The target, a DUF6950 domain-containing protein from Sphingomonadaceae: MDLAARRDATRRTVERFAGHPFVWGRYDCGKMVIAHLRLMGRRPVLGPGGSWKTMAGAHRFARRHGGSGSACLDGWMPGSRIIPAQAIIGDIVEMPGEEPFGAFGVCVGNGRVLAYHEDAEGAAIIQPAQYLGAWRV

The starting binder, a nanobody: QLQLVESGGGLVQAGGSLRLSCTASGSSFRMGWFRQGPGKEREFVASILVSDGDTYYVDSVKGRFTISRDNAKNTLYLQMNSLKSEDTAVYYCAAQTYGSLTGWRHWGKGTRVTVSS

Structure prediction before any mutation:
């Protein structure tokens, strides 16, 4: 996928999720990542439990897919791990966060990331202080 | 500055219908309706994404309310059917722009809807 296509898909993810009120199962971190992967041309296989409506449902989904959000990403995109410093617009990064998922965001360019954040009414564009991992989408 | 002007509020009997309109003076990427009932906090009602028309509704209005947008007129609508007394509120039009990605920063003055039993 060329850079222009990456920018367009990432713009669509930002428009859909930035600032929209948080809703488990529709406007949450897991659903943001899934929607972004689809806009980037990936086909994450969800199987049973992918229609979660609660935090507990999201936790059960993660357990079914290796126990963590990073395990979900590894399963959906085998061999896609990169060094976080190499992440470009449209890539997924992991930041420190609450168990069992941690925190995942979509790179929007220039070191900025669309991610869920306690002090905002939805996903917000932030500059992370620390990265735990990254995936070339 | 983006201006939002609501209209269409009024008095209606329970079970009736009402259509709210909101005209925007400029561009936004998402628009929505909020409402504030007597003695209550303002609550989210429905939203629409400008680019593809994707919608979301709170459970209490699903199946009864329809949000829509006319791109040519830059106008947002809320069709409210099967109205209930608990729908009585001031309804606010709201919008998000690229300069306000962290929340709903643009608001109309509101239009009052009263549902009588």
């Amino acid at each position: 996928m060329d850079l222009a296509a990456r920018r367009d898909a990432t713009r669509r993810t930002v428009e859909r999720f930035a600032g929209h009120p948080f809703v488990w199962g529709r406007y949450d971190c897991g659903k943001m990542v899934i929607a972004h992967l689809r806009l980037m041309g990936r086909r994450p296989v969800l199987g049973p439990g992918g229609s979660w409506k609660t935090m507990a449902g999201a936790h059960r989904f993660a357990r079914r897919h290796g126990g963590s959000g990073s395990a979900c990403l590894d399963g959906w995109m085998p061999g896609s791990r990169i060094i976080p410093a190499q992440a470009i617009i449209g890539d997924i990064v992991e930041m420190p966060g609450e168990e069992p998922f941690g925190a995942f965001g979509v790179c929007v360019g220039n070191g900025r990331v669309l991610a869920y954040h306690e002090d905002a009414e939805g996903a917000a564009i932030i500059q992370p202080a620390q990265y735990l991992g990254a995936w070339r989408v | 500055q983006l201006q939002l002007v609501e209209s269409g509020g009024g008095l209606v009997q329970a079970g009736g219908s009402l259509r709210l309109s909101c005209t925007a003076s400029g561009s936004s990427f998402r628009m929505g309706w909020f409402r504030q009932g007597p003695g209550k906090e303002r609550e989210f009602v429905a939203s629409i994404l400008v680019s593809d028309g994707d919608t979301y509704y709170v459970d209490s209005v699903k199946g009864r309310f329809t949000i829509s947008r006319d791109n040519a007129k830059n106008t947002l609508y809320l069709q409210m059917n099967s109205l209930k007394s608990e729908d009585t509120a001031v309804y606010y039009c709201a919008a998000q722009t690229y300069g306000s990605l962290t929340g709903w920063r643009h608001w109309g003055k509101g239009t009052r809807v009263t549902v009588s039993s």

The site on the target comprises a helix bearing Arg11 and Val14 to Phe17, the following loop from Ala18 to Tyr27, and a neighboring surface that includes Val108, Asn110, Arg112, Glu121 and Ile125. Residues are numbered sequentially along each chain, not by an antibody scheme, and CDR1 to CDR3 are the nanobody's binding loops.

All structures and changes in binding here come from computation, not experiment. Each design is compared with the baseline, the best design up to that point.

Problem: What does D54S, which removes a negative charge from the binder's CDR2, do?

Solution: Predicted affinity falls sharply. Asp54 forms salt bridges with target Arg16 and Arg26, and with serine the binder has no reliable placement. A short, neutral side chain probably cannot hold this positive patch.

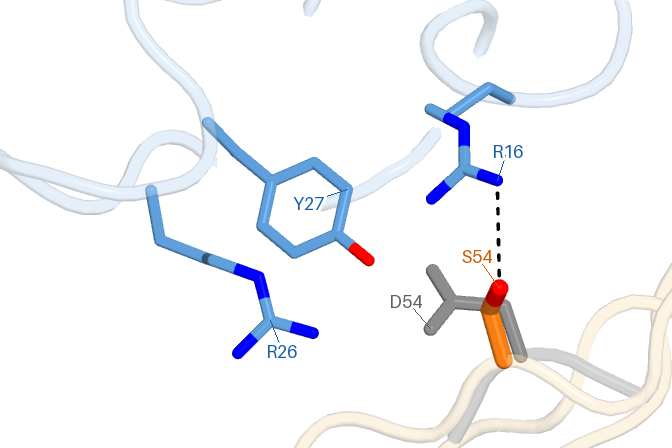
D54S beside target Arg16, Arg26 and Tyr27, with the old side chain gray, the new one orange and target residues blue. Each close-up shows one of several predicted models, with close polar atoms joined by dashes; the text follows the consensus of the predictions, so the two can differ.

Problem: How does S100N, a swap of polar side chains in CDR3, fare?

Solution: Computed binding stays about level, and the mutation is not kept. Neither serine nor asparagine makes lasting contact with the target, so there seems little to gain or lose.

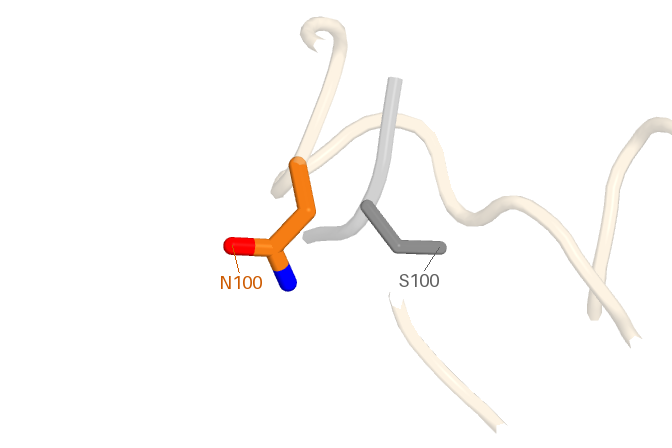
S100N, with no target residue near enough to be drawn.

Problem: W104Y puts a smaller aromatic ring in CDR3. What follows?

Solution: The modelled interaction gets stronger, and W104Y enters the baseline. Trp104 only grazes target Gly19, Pro21 and Glu121, while Tyr104 grazes Gly19. The smaller ring may fit more easily, but such faint contacts do not explain the gain.

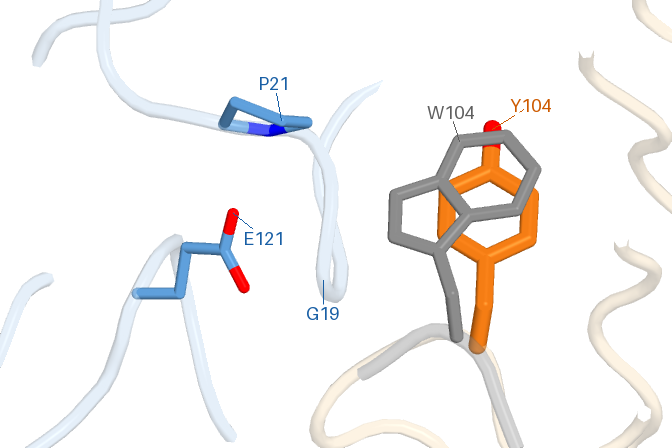
W104Y near target Gly19, Pro21 and Glu121.

Problem: What happens when F29R in CDR1 is paired with Q96H in CDR3?

Solution: This design comes out far behind in the prediction, with no dependable pose. In the baseline, Phe29 rests against target Glu15, and Gln96 hydrogen-bonds to the backbone of target Ala18. Replacing either the flat nonpolar ring or the flexible amide could be responsible.

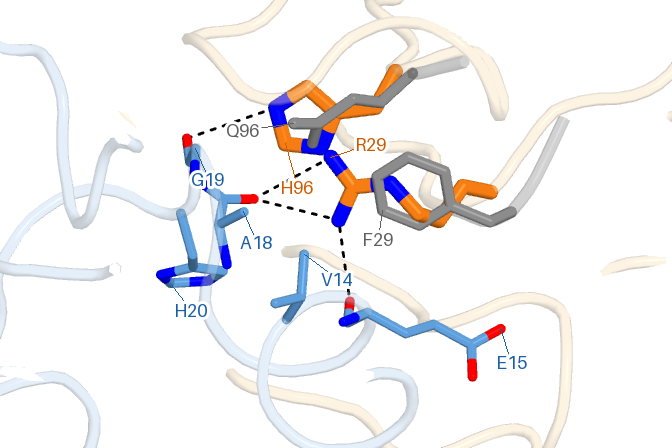
F29R and Q96H with target Val14, Glu15, Ala18, Gly19 and His20.

Problem: L49F trades a branched side chain for a ring in CDR2. Which way does the prediction go?

Solution: Computed binding goes far down. Leu49 lies against Glu15 and Arg16 of the target helix, whereas the variant cannot be placed with confidence. The larger, stiffer phenylalanine may not fit there.

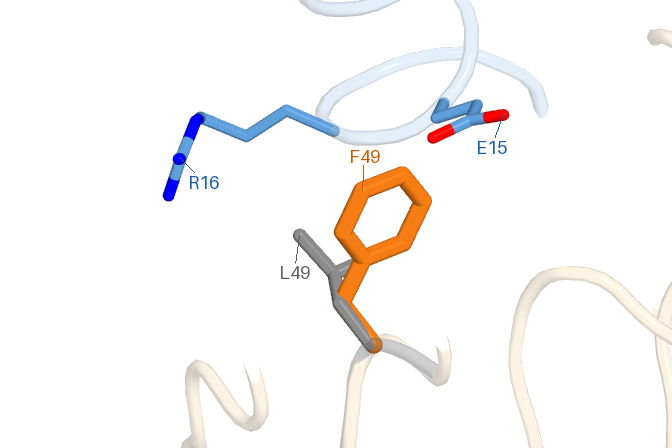
L49F beside target Glu15 and Arg16.

Problem: What is the effect of L101T in CDR3?

Solution: The modelled interaction gets much weaker, and the pose becomes uncertain. Leu101 nestles against target Val14 and Ile125, and its backbone hydrogen-bonds to that of Gly19. Threonine is likely too short and polar to cover this hydrophobic patch.

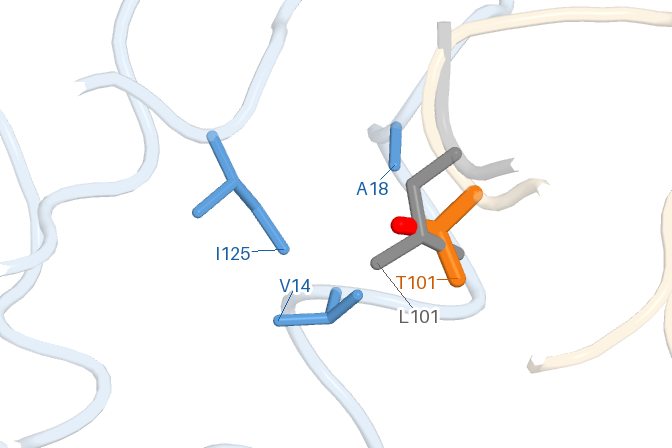
L101T with target Val14, Ala18 and Ile125.

Problem: How does D54S fare now that the baseline carries Tyr104?

Solution: Predicted affinity again falls steeply. Serine gives up the salt bridges to target Arg16 and Arg26, and no convincing pose emerges. The mutation in CDR3 apparently does not relieve the need for this charge.

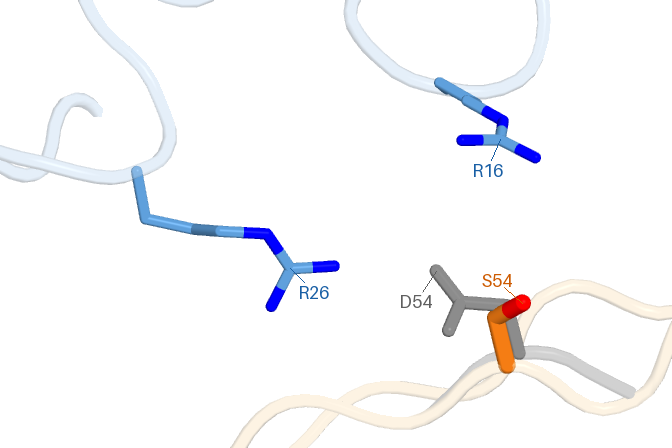
D54S with target Arg16 and Arg26.

Problem: What comes of combining R30Y in CDR1 with G103T in CDR3?

Solution: Computed binding goes down heavily, leaving the pose unresolved. Arg30 hydrogen-bonds to the target backbone at Glu15 and Ala18 and leans on His20, while Gly103 merely brushes target Gly19. Arginine suits the exposed carbonyls at a helix end, so its loss is a plausible cause, though the mutations are not separated.

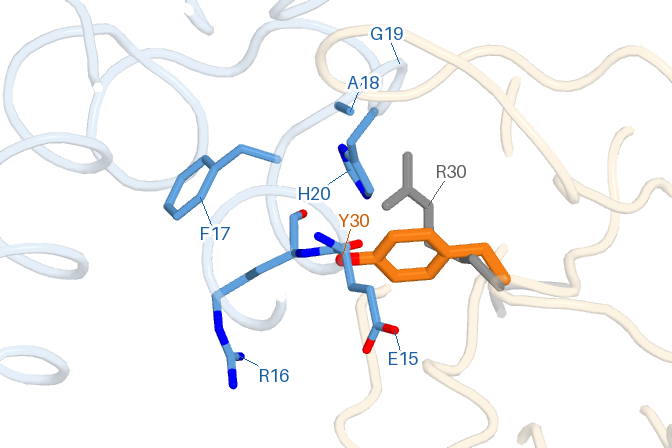
R30Y beside the target stretch from Glu15 to His20.

Problem: R30K keeps a positive charge, while L101G removes a side chain. How does the pair do?

Solution: It comes out well behind in the prediction, without a trustworthy placement. Lysine lacks the broad hydrogen-bonding group that Arg30 offers the target backbone, and glycine cannot cover target Val14 and Ile125. Either loss may matter.

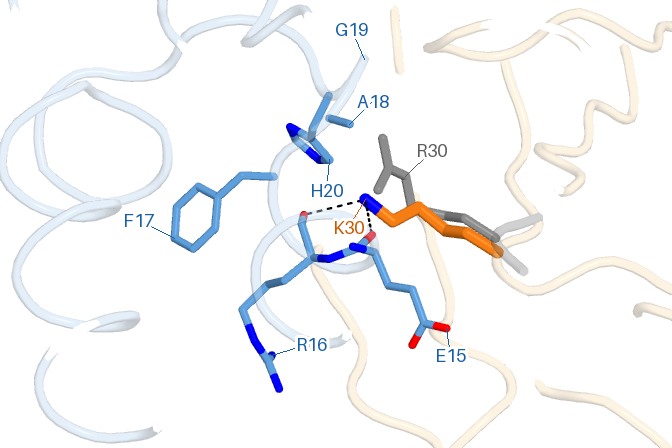
R30K with target Glu15 through His20.

Problem: What do R30S and Y98N, smaller polar residues in CDR1 and CDR3, do together?

Solution: Predicted affinity falls a long way, and the binder finds no clear pose. Tyr98 both lies against target Glu15 and hydrogen-bonds to it. Asparagine probably offers too little surface there, and serine may not reach the backbone that Arg30 holds.

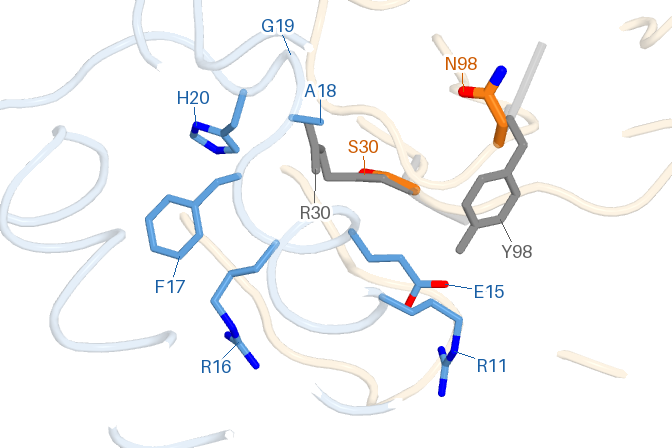
R30S and Y98N with target Arg11 and Glu15 through His20.

Problem: Q96Y and T102E add a ring and a negative charge to CDR3. What is the result?

Solution: The modelled interaction gets much stronger, and both mutations join W104Y in the baseline. Tyr96 exchanges glutamine's hydrogen bond to target Ala18 for packing against Ala18 and Gly19, small residues that leave room for a ring. Thr102 only skims target Gly19, whereas Glu102 makes a backbone-to-backbone hydrogen bond with target Ile125.

The binder also shifts. Phe29 gains contact with target Val14 and Ala18, and Arg30 with Gly19, while binder Ser47 loses its hydrogen bond to target His20, and binder Asp52 and Asp54 their salt bridges to Arg16. Neither mutation can be credited alone.

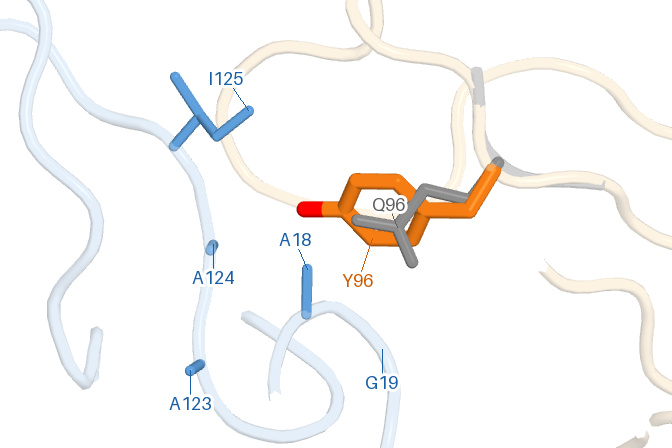
Q96Y with target Ala18, Gly19 and Ala123 to Ile125.

Problem: How does enlarging a CDR1 ring through F29W turn out?

Solution: Computed binding goes down sharply. Phe29 now fits against target Val14, Glu15 and Ala18, and tryptophan leaves the placement in doubt. Its extra bulk may crowd the helix.

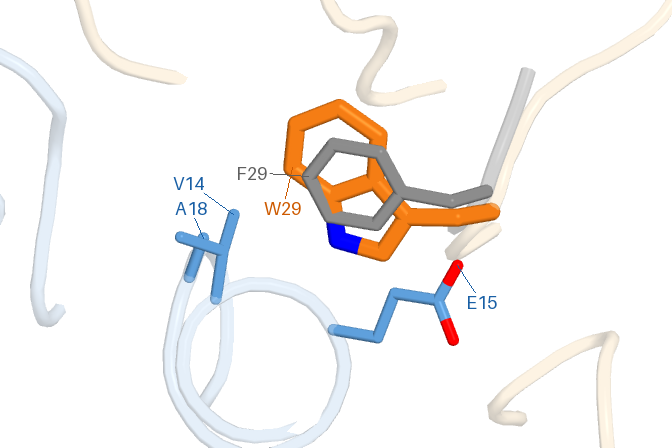
F29W beside target Val14, Glu15 and Ala18.

Problem: What if Y96H and Y98N replace two CDR3 tyrosines?

Solution: The design lands far behind in the prediction, with no settled pose. Tyr96 covers target Ala18 and Gly19. Tyr98 lies along target Arg11, Val14 and Glu15, hydrogen-bonding to Glu15 and, through its backbone, to Arg112. Smaller, more polar residues probably sacrifice much of that packing.

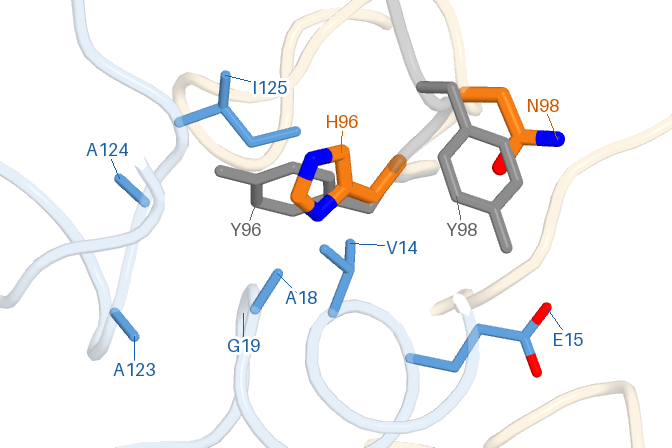
Y96H and Y98N with target Val14, Glu15, Ala18, Gly19 and Ile125.

Problem: Y104R puts a positive charge in CDR3. What changes?

Solution: Predicted affinity is essentially unchanged, so Tyr104 stays. In this baseline it hydrogen-bonds to the backbone of target Gly19 and touches Gly19 and Glu121, while arginine makes no persistent contact. The binder moves, losing some CDR1 packing, but its Phe34 meets target Pro21 and its Phe44 and Ser47 engage His20, which may compensate.

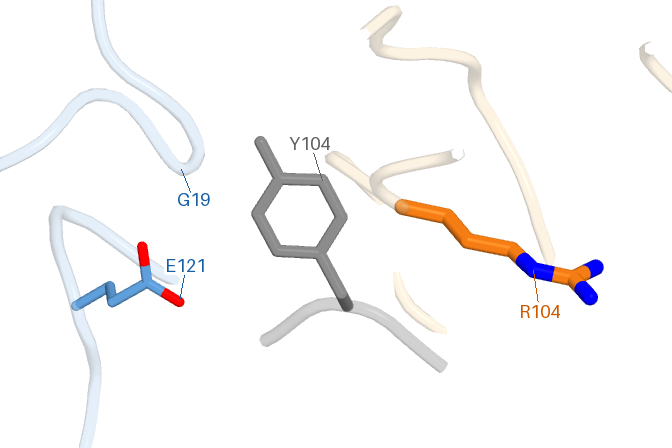
Y104R near target Gly19 and Glu121.

Problem: How does R30L fare alongside G99E in CDR3?

Solution: The modelled interaction gets far weaker. Leu30 still contacts target Gly19 and His20 but loses arginine's hydrogen bonds to the backbone of Glu15, Arg16 and Ala18. Binder position 99 has no stable contact before or after. This points to the lost hydrogen bonds, although the added charge and a shifted pose may contribute.

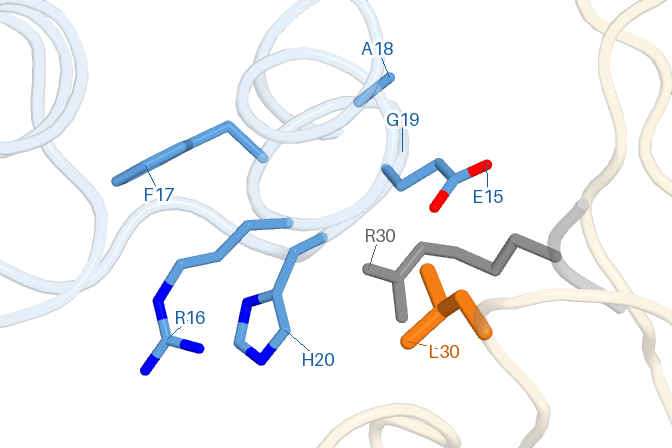
R30L beside target Glu15 through His20.

Problem: What do the aliphatic replacements R30L and Y98I bring?

Solution: Computed binding goes down greatly, and no credible pose remains. Neither side chain can hydrogen-bond as Arg30 does to the target backbone or Tyr98 to target Glu15. Isoleucine may also cover the helix less well than a ring.

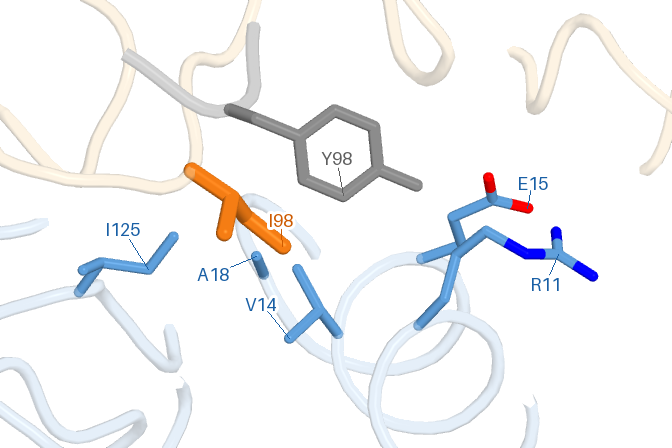
Y98I with target Arg11, Val14, Glu15, Ala18 and Ile125.

Problem: Where does a design with Y96R and Y98W in CDR3 stand?

Solution: It comes out far behind in the prediction. Arg96 hydrogen-bonds to the backbone of target Ala18 in place of tyrosine's packing. Trp98 keeps the helix contacts but loses the backbone bond to target Arg112. As the binder shifts, Phe29 leaves target Val14 and Ala18, and Arg30 releases Glu15. Restored salt bridges to target Arg16 apparently do not make up the difference.

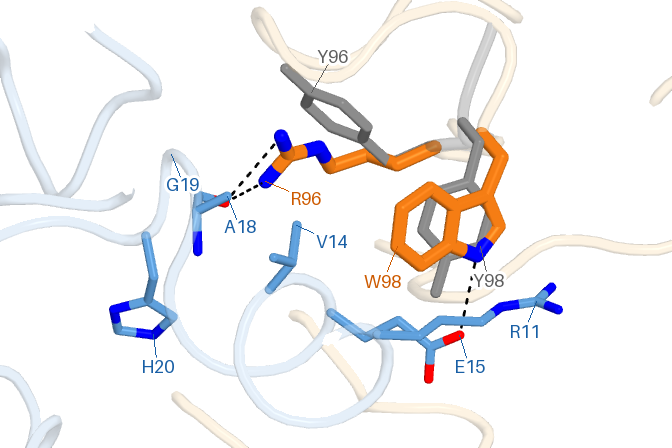
Y96R and Y98W with target Arg11, Val14, Glu15 and Ala18 to His20.

Problem: G99Y and G103V give side chains to two CDR3 glycines. What is the outcome?

Solution: Predicted affinity rises, and both mutations are kept. Gly103 only brushes target Ala120 and Ala124, whereas Val103 makes nonpolar contact with target Ala18. Tyr99, like the glycine before it, has no lasting contact. The pose adjusts, giving up some CDR1 packing while Phe44 and Ser47 engage target His20 and Leu49 meets Arg16. New packing or a stiffer loop could explain the gain, but neither mutation is tested alone.

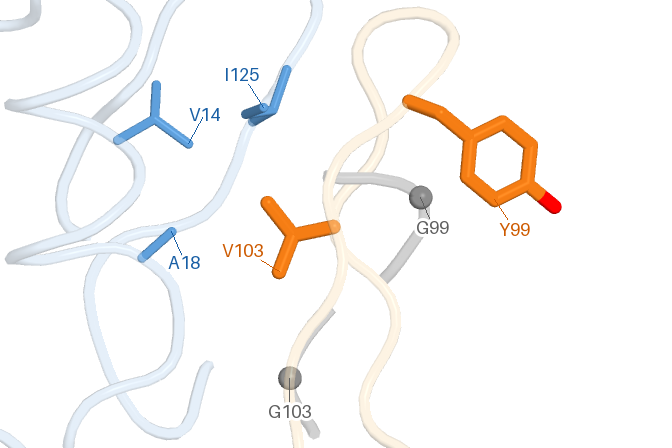
G99Y and G103V with target Val14, Ala18 and Ile125.

The best design overall carries Q96Y, G99Y, T102E, G103V and W104Y. It is far ahead of the start in the prediction, and its interface is modelled with confidence.

Its sequence: QLQLVESGGGLVQAGGSLRLSCTASGSSFRMGWFRQGPGKEREFVASILVSDGDTYYVDSVKGRFTISRDNAKNTLYLQMNSLKSEDTAVYYCAAYTYYSLEVYRHWGKGTRVTVSS

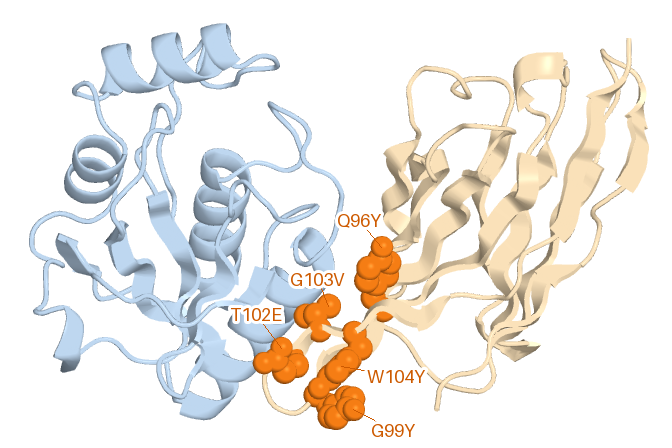
The whole final complex, with the target pale blue, the binder pale orange and side chains that differ from the start as orange spheres.

Against this target, the predictions favor keeping the CDR1 and CDR2 contacts. Binder Arg30 hydrogen-bonds to the backbone at the end of the target helix, and every design replacing it does far worse, though each also carries another mutation. Phe29 and Leu49 supply nonpolar packing along that helix. Acidic Asp52 and Asp54 pair with target Arg16, and Asp54 also with Arg26. Binder Phe44, Ser47, Thr55 and Tyr56 hold the target loop but, like Asp52, are never varied.

In CDR3, the favored combination has tyrosines at 96 and 98, the first over target Gly19 and the second against Arg11, Val14 and Ile125. Hydrophobic Leu101 ends up on target Val108 and Asn110, and Val103 on Ala18. Binder Glu102 and Arg105 complement the charges of target Arg112 and Glu121, respectively. Positions 100 and 104 appear more tolerant, although tyrosine is preferred to tryptophan at 104.

The predictions argue against swapping the acid at 54 for serine, enlarging 29 or 49, and making 101 small and polar. With less certainty, since the evidence comes from paired mutations, they also argue against replacing Arg30, Tyr96 or Tyr98.